Interface edits to a nanobody against an AMP-binding protein from Bacillota

The target was an AMP-binding protein from Bacillota, possibly a single domain of it: MVDIFEEQVRKNPNNIAVIYEKERLTYRELNEKANILAQKLRGMGIKPDDFVAIAAQKSLEMVIGILGVIKAGGAYVPIDPKYPQERILYILSDCKPKSFINI
The starting design was a nanobody, numbered sequentially along its chain: QVQLVESGGGLVQAGGSLRLSCAASGFTSSLAMYHWYRQAPGKEREWVAAILVAFGTTHYADSVKGRFTISRDNAKNTVYLQMNSLKPEDTAVYYCNVEILVSRYEVKDYWGQGTQVTVSS

Predicted starting complex, target first:
Amino acid sequence: MVDIFEEQVRKNPNNIAVIYEKERLTYRELNEKANILAQKLRGMGIKPDDFVAIAAQKSLEMVIGILGVIKAGGAYVPIDPKYPQERILYILSDCKPKSFINI
Amino acid sequence: QVQLVESGGGLVQAGGSLRLSCAASGFTSSLAMYHWYRQAPGKEREWVAAILVAFGTTHYADSVKGRFTISRDNAKNTVYLQMNSLKPEDTAVYYCNVEILVSRYEVKDYWGQGTQVTVSS
């Protein structure tokens, strides 16, 4: 998936990659934001089986977060903002994430 | 106001051990994850270990796995880093960091001032 995305960035950097409500990002903009997050996560030595918990609304921020984690080679776990604390704790006990992030 | 204070650093010979402490104040949350980072002069900061408060789940960088142990004393709100079999390459300022989920949408992180560890050969 990330290889296909990066190919689009090379071919069509100024095309709109994502639209959510009234906000939009081009392939270049999305790639730049995702790379910043990916660099932070690589500094932690994230590996294919490492989970990173993403605390973000359904939005462009969630897309940036997912791409950043995948670019770093890890796995993402979305934290649904509507979950009560007990549910969040259950998810954390199950997935055992290496870091919390929000965008 | 959240504060993290590291202690326990010092000078030790290679093969020796040190125990670092990170005393936290100004918050209490099970939705917190502590990290240890280190930075040698002129180098980028390097992640070392993590512990999730809620369950005591731990993670380690490959360079320290098997030698370092992160732990937490819930009663003291203090995180420890037990460093065994120390090498000169472990020489650095060690920083404590905490990531706190303060609302369902927000993660805040805080840093301590650091404690120096020097490992001589």
Everything reported here is computed: the structures are modelled, and each outcome was decided by an interface score from a structure prediction model, not by an assay.

The first step joined E99→I/Y105→T, both in CDR3. The pair was predicted to bind far more weakly, so the starting design remained the best design so far. E99 had hydrogen-bonded through its side chain to the target's S99 and to the backbone of F100, while Y105 had packed against the target's Q57 and P81. Neither new residue could be placed with confidence. Isoleucine's side chain cannot form hydrogen bonds, which may be part of the reason, but the edits were not separated.

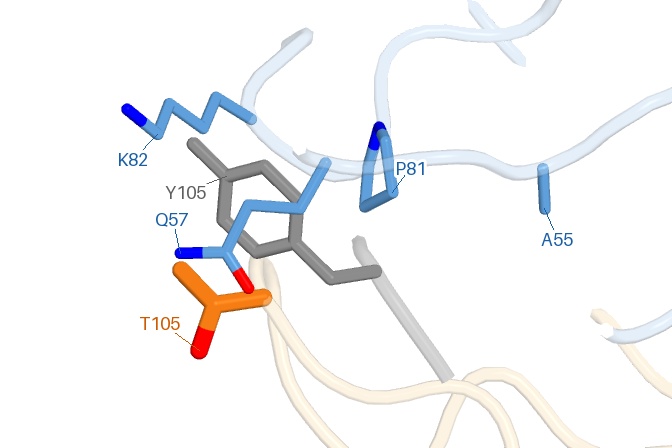
Close-up of Y105→T near the target's A55, Q57, P81 and K82, with the old side chain gray, the new one orange and the target's residues blue. These views use one predicted model apiece and draw its polar contacts as dashes; the text counts only contacts that most of the models share.

The next step made one edit in CDR2, L52→F. Predicted binding was about the same, and the edit was not carried forward. Leucine had packed against the target's L92 and F100, and phenylalanine did likewise, while the binder's E99 gained packing on the target's S99. The likely reading is that this nonpolar spot accepts an aromatic ring as readily as leucine's smaller side chain.

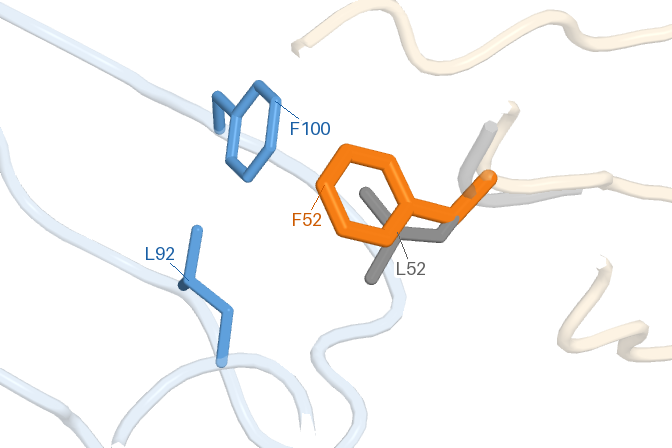
Close-up of L52→F beside the target's L92 and F100.

L31→R/L52→P/R104→K then changed all three CDRs at once. This was predicted to diminish binding greatly, and the best design so far stayed as it was. Before the step, L31 had packed on the target's Q85, I88 and L89, L52 on L92 and F100, and R104 on P81. None of the replacements had a reliable modelled position. A positive charge at 31 probably suits the nonpolar I88 and L89 poorly, though the step cannot show which edit did the harm.

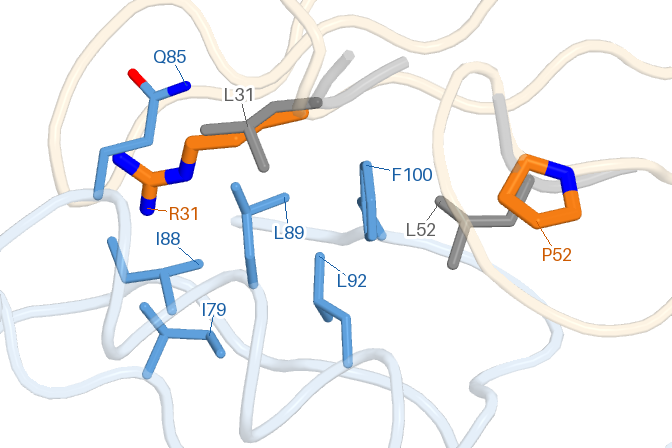
Close-up of L31→R and L52→P, the variant laid onto the earlier design's pose, with the target's I79, Q85, I88, L89, L92 and F100.

A single CDR3 edit followed, L101→T. The variant was predicted to bind far more weakly and was set aside. L101 had packed on the target's A55, and the model gave threonine no dependable placement there. Threonine is smaller and more polar than leucine, and either property could plausibly weaken a nonpolar contact. Since nothing else changed, the predicted loss belongs to this edit.

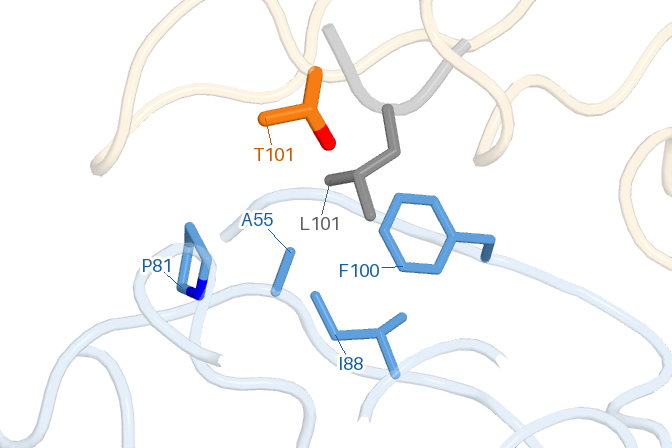
Close-up of L101→T with the target's A55, P81, I88 and F100.

The following step combined A54→S in CDR2 with L101→E/R104→N in CDR3. Binding was again predicted to fall by a large margin, and none of the edits was kept. A54 had only grazed the target's L89, whereas L101 had packed on A55 and R104 on P81. All three new side chains were left without a confident position. A negative charge beside A55 is a likely problem, but the contributions of the three edits remain mixed.

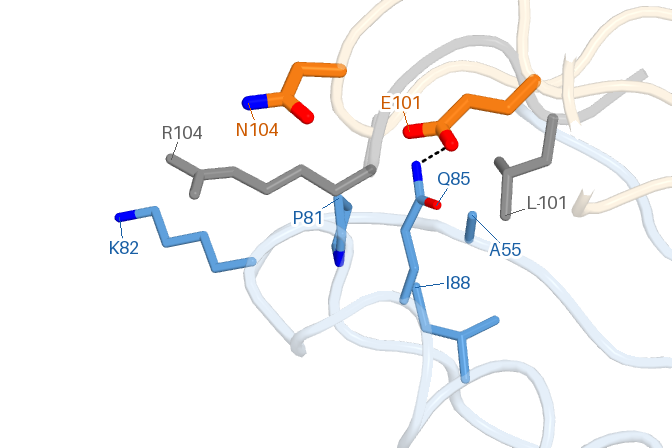
Close-up of L101→E and R104→N with the target's A55, P81, K82, Q85 and I88.

In CDR1, L31→F was tried alone. It was predicted to bind more weakly, so leucine stayed. L31 had packed on the target's Q85, I88 and L89, and phenylalanine could not be confidently positioned against them. Both side chains are nonpolar, so polarity does not account for the difference. The greater bulk of the aromatic ring may.

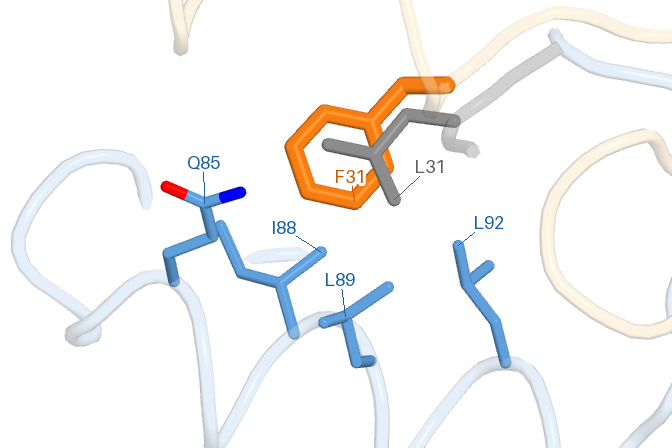
Close-up of L31→F with the target's Q85, I88, L89 and L92.

M33→I in CDR1 was next paired with D109→E in CDR3. Together they were predicted to boost binding, and both were carried forward in the new best design so far. I33 kept the packing that M33 had made on the target's P97, S99 and F100 but gave up K98. At 109, where aspartate had no steady contact, glutamate formed a salt bridge with the target's K40. E99 also gained packing on S99. There were losses too: L52 no longer packed on F100, and H59 lost its packing on P97 and its side-chain hydrogen bond to that residue's backbone. The opposite charges of E109 and K40 offer a plausible reason for the gain, but the share due to each edit is unknown.

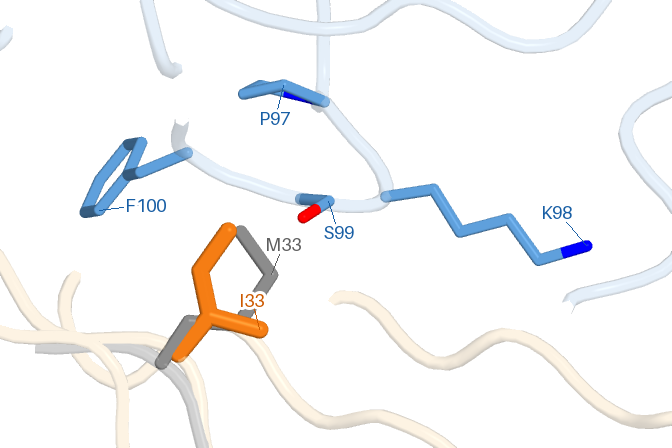
Close-up of M33→I with the target's P97, K98, S99 and F100.

The next step set I33→L in CDR1 beside L52→I/F55→S in CDR2. Predicted binding was much weaker, and the best design so far was unchanged. I33 had packed on the target's P97, S99 and F100, L52 on L92, and F55 on L89, L92 and S93. No replacement was placed with confidence. Serine is small and polar, so it probably makes a poor substitute for phenylalanine beside two leucines, but the step does not isolate it.

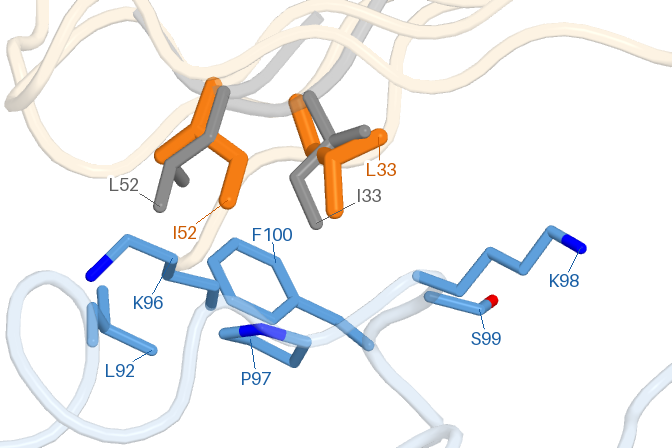
Close-up of I33→L and L52→I with the target's L92, K96, P97, K98, S99 and F100.

L52→M/E99→Q came next, in CDR2 and CDR3. The variant was predicted to bind about as well as the best design so far, which was retained. M52 kept the contact with the target's L92 and added K96 and P97, while I33 lost its packing on P97. Q99 kept the side-chain hydrogen bonds to S99 and to the backbone of F100, as well as packing on F100, but no longer packed on S99. Because glutamine is also polar and can hydrogen-bond, it may replace glutamate here without its charge being essential.

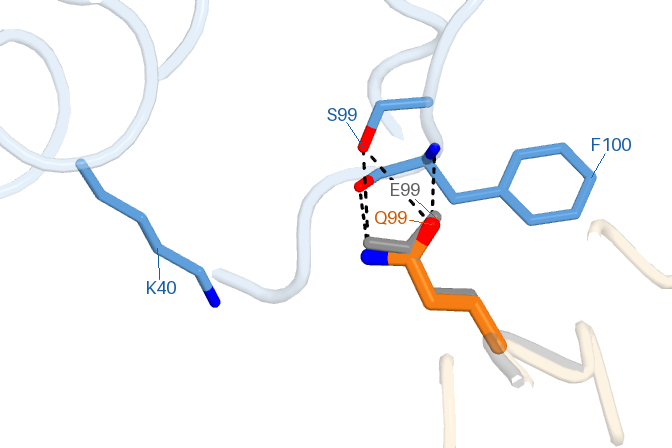
Close-up of E99→Q with the target's K40, S99 and F100.

L52→M was then tested by itself. Predicted binding was essentially unchanged, and leucine was kept. Both side chains packed on the target's L92, and Y105 gained a side-chain hydrogen bond to the backbone of P81. That extra bond brought no clear predicted benefit. As both residues are nonpolar, an even trade at 52 is unsurprising.

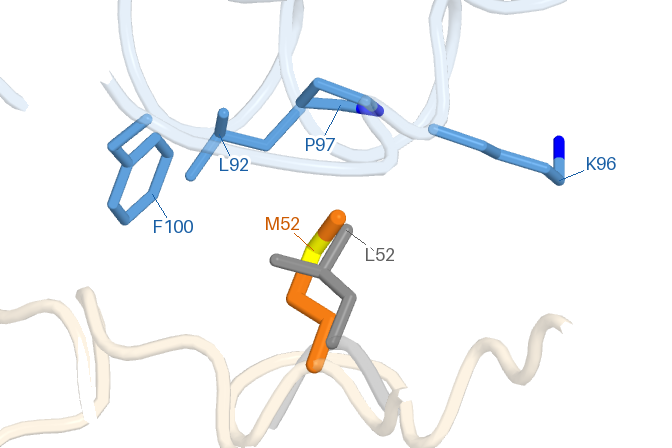
Close-up of L52→M with the target's L92, K96, P97 and F100.

Position 101 was revisited with L101→I. This edit, too, left predicted binding about the same and was not carried forward. In the best design so far L101 packed on the target's F100, and isoleucine did the same. Around it, L31 gained packing on I88, while E99 lost its packing on S99 and R104 its packing on P81. Similar size and polarity probably explain why the swap was tolerated.

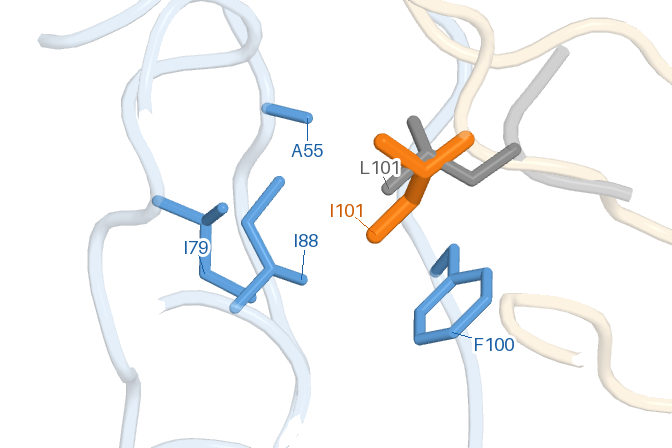
Close-up of L101→I with the target's A55, I79, I88 and F100.

T57→W in CDR2 was joined with R104→I in CDR3. The combination was predicted to diminish binding greatly and was dropped. W57 still packed on the target's K96, as T57 had. I104 merely brushed P81, where arginine had packed, and E99 gained a salt bridge with K40. These contacts do not explain so large a predicted loss, and the step cannot assign it to either edit.

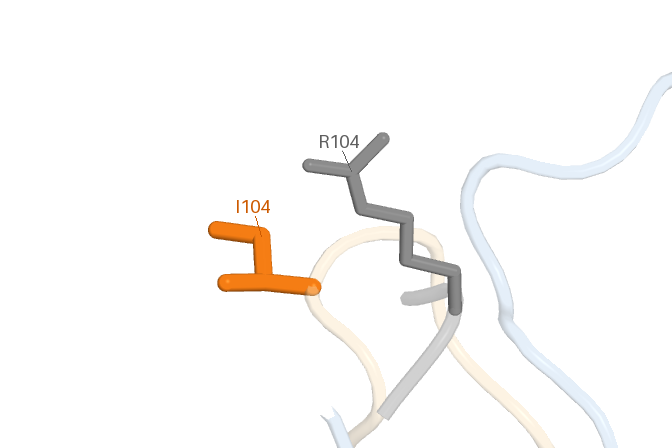
Close-up of R104→I, the old binder laid onto the new pose, with no target residue close enough to be drawn.

Both edits of the next step, S30→M/H35→V, lay in CDR1. They were predicted to make binding far weaker, and neither was retained. S30 had lightly touched the target's Q85 and L89, and H35 had packed on S99. The model was unsure of both replacements. Valine lacks histidine's aromatic ring and polarity, which may matter beside S99, but the effect of H35→V was not measured apart from S30→M.

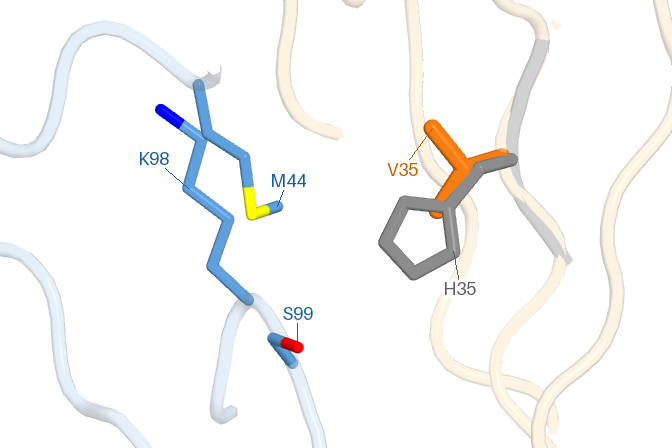
Close-up of H35→V, the variant laid onto the earlier design's pose, with the target's M44, K98 and S99.

L101→Q was tried alone in CDR3. Predicted binding dropped sharply, and leucine remained in place. L101 had packed on the target's F100, whereas glutamine had no trustworthy position. Glutamine is not much different from leucine in size but is far more polar, so polarity is the likelier difficulty.

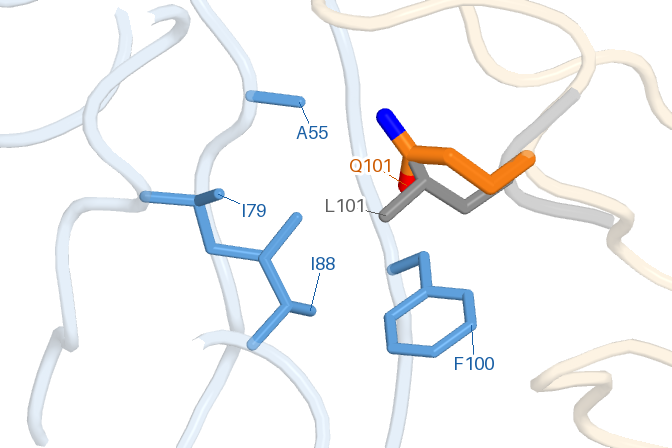
Close-up of L101→Q, the variant laid onto the earlier design's pose, with the target's A55, I79, I88 and F100.

The single edit R104→S followed, also in CDR3. It was predicted to bind more tightly, and S104 was carried forward into the new best design so far. Arginine had packed on the target's P81, while the shorter serine only skimmed it. The loss of that contact does not explain the improvement. It does suggest that a long, charged side chain was not needed at this position.

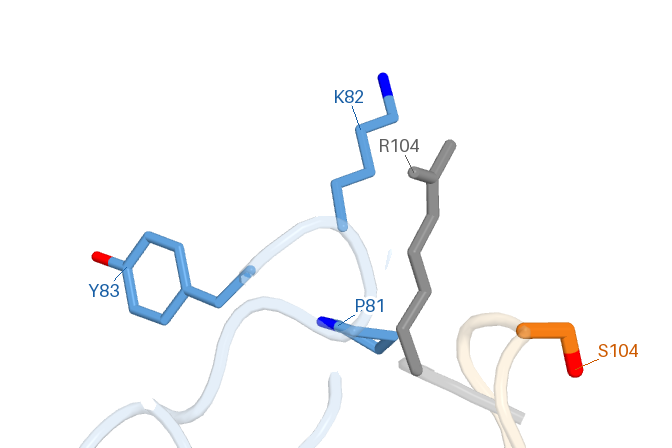
Close-up of R104→S with the target's P81, K82 and Y83.

F55→M in CDR2 was combined with I100→V/E109→Y in CDR3. The variant was predicted to bind more weakly, and the best design so far was kept. F55 had packed on the target's L89, L92 and S93, but M55 held only S93. V100 lost a marginal contact with F100. Y109 gained side-chain hydrogen bonds to K40 and to the backbone of F100, where E109 had barely reached K40. The lost nonpolar packing at 55 may have outweighed those bonds, though the edits were not separated.

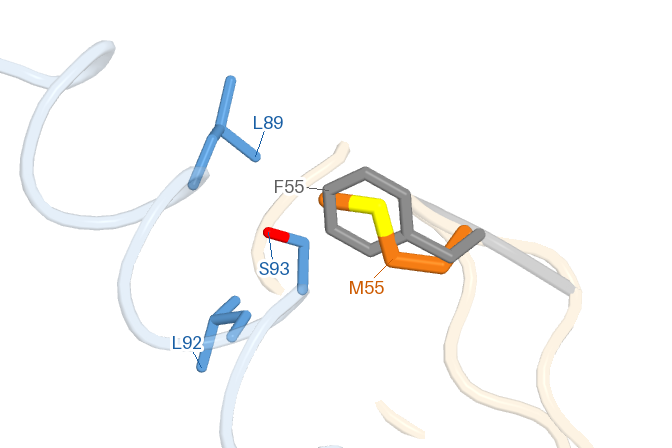
Close-up of F55→M with the target's L89, L92 and S93.

L52→I in CDR2 was then joined with S103→A/E106→G in CDR3. The trio was predicted to boost binding, and all three edits were carried forward. I52 packed on the target's K96 and P97 instead of L92. A103 still lightly touched P81, and the slight contact at 106 moved from N102 to A55 and P81. Nearby, L101 gained packing on P81, and the backbone of S104 formed hydrogen bonds to Q57 and to the backbone of P81, while Y105 lost its packing on both residues. The smaller side chains at 103 and 106 may have let the loop settle differently, but no single edit can be credited.

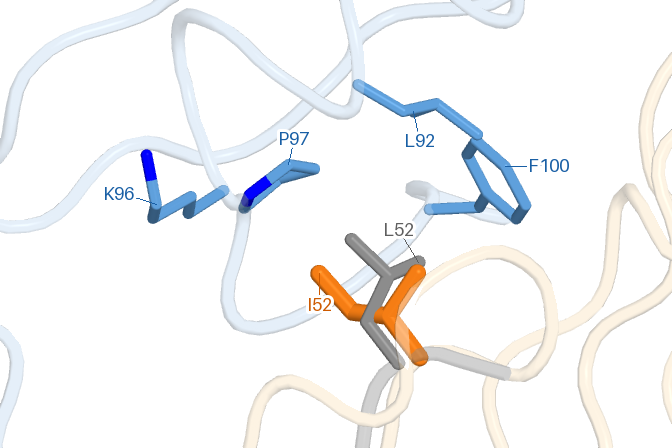
Close-up of L52→I with the target's L92, K96, P97 and F100.

The next step paired I52→M in CDR2 with L101→I in CDR3. It was predicted to bind far more weakly, and neither edit was kept. I52 had packed on the target's K96 and P97, and L101 on A55, P81, I88 and F100. Neither replacement was confidently placed. All the side chains involved are nonpolar, so a difference in shape is a likelier cause than polarity. Swaps that were neutral singly in an earlier design were not neutral together here.

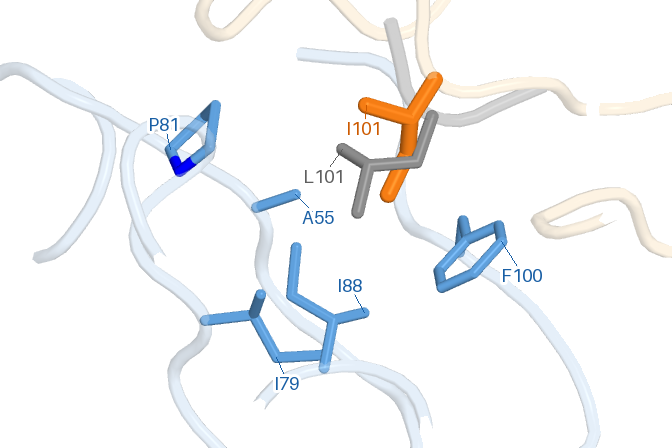
Close-up of L101→I, the variant laid onto the earlier design's pose, with the target's A55, I79, P81, I88 and F100.

The overall best was therefore the design carrying M33→I, L52→I, S103→A, R104→S, E106→G and D109→E, predicted to bind far more tightly than the start: QVQLVESGGGLVQAGGSLRLSCAASGFTSSLAIYHWYRQAPGKEREWVAAIIVAFGTTHYADSVKGRFTISRDNAKNTVYLQMNSLKPEDTAVYYCNVEILVASYGVKEYWGQGTQVTVSS

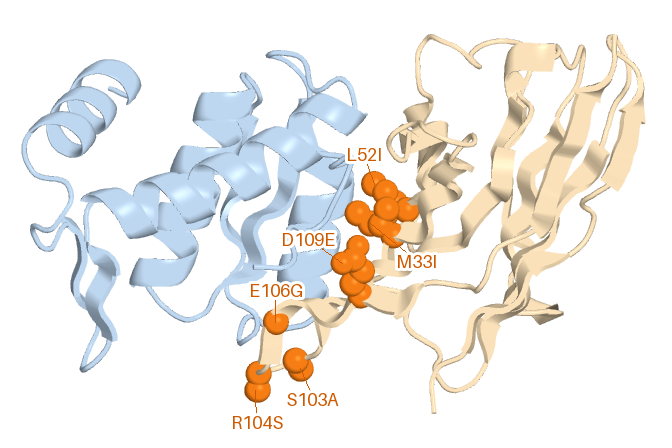
The whole final complex, target pale blue and binder pale orange, with the side chains that differ from the start as orange spheres.

For this target, the predictions favor a nonpolar core flanked by hydrogen bonds. Leucine at 101 is the clearest requirement, set among the target's A55, P81, I88 and F100: threonine and glutamine each failed alone, and isoleucine was neutral once but part of a poor pair later. Leucine also suits 31, against Q85, I88 and L89, where phenylalanine alone was weaker. Position 52 wants a nonpolar side chain, although its best choice depends on the rest of the design. Phenylalanine at 55 appears useful against L89 and L92, but its replacements were tested only in company.

At 99, a side chain able to hydrogen-bond to S99 and the backbone of F100 is favored, and glutamate or glutamine can serve. Serine at 104 was better than arginine, with its backbone later bonding to Q57 and P81. The benefits of I33, E109, A103 and G106 remain tied to their partner edits, as do the doubts about replacing H35 or T57. The predictions advise most clearly against polar side chains at 101 and added bulk at 31, and more tentatively against charge at either position or loss of the hydrogen-bonding side chain at 99.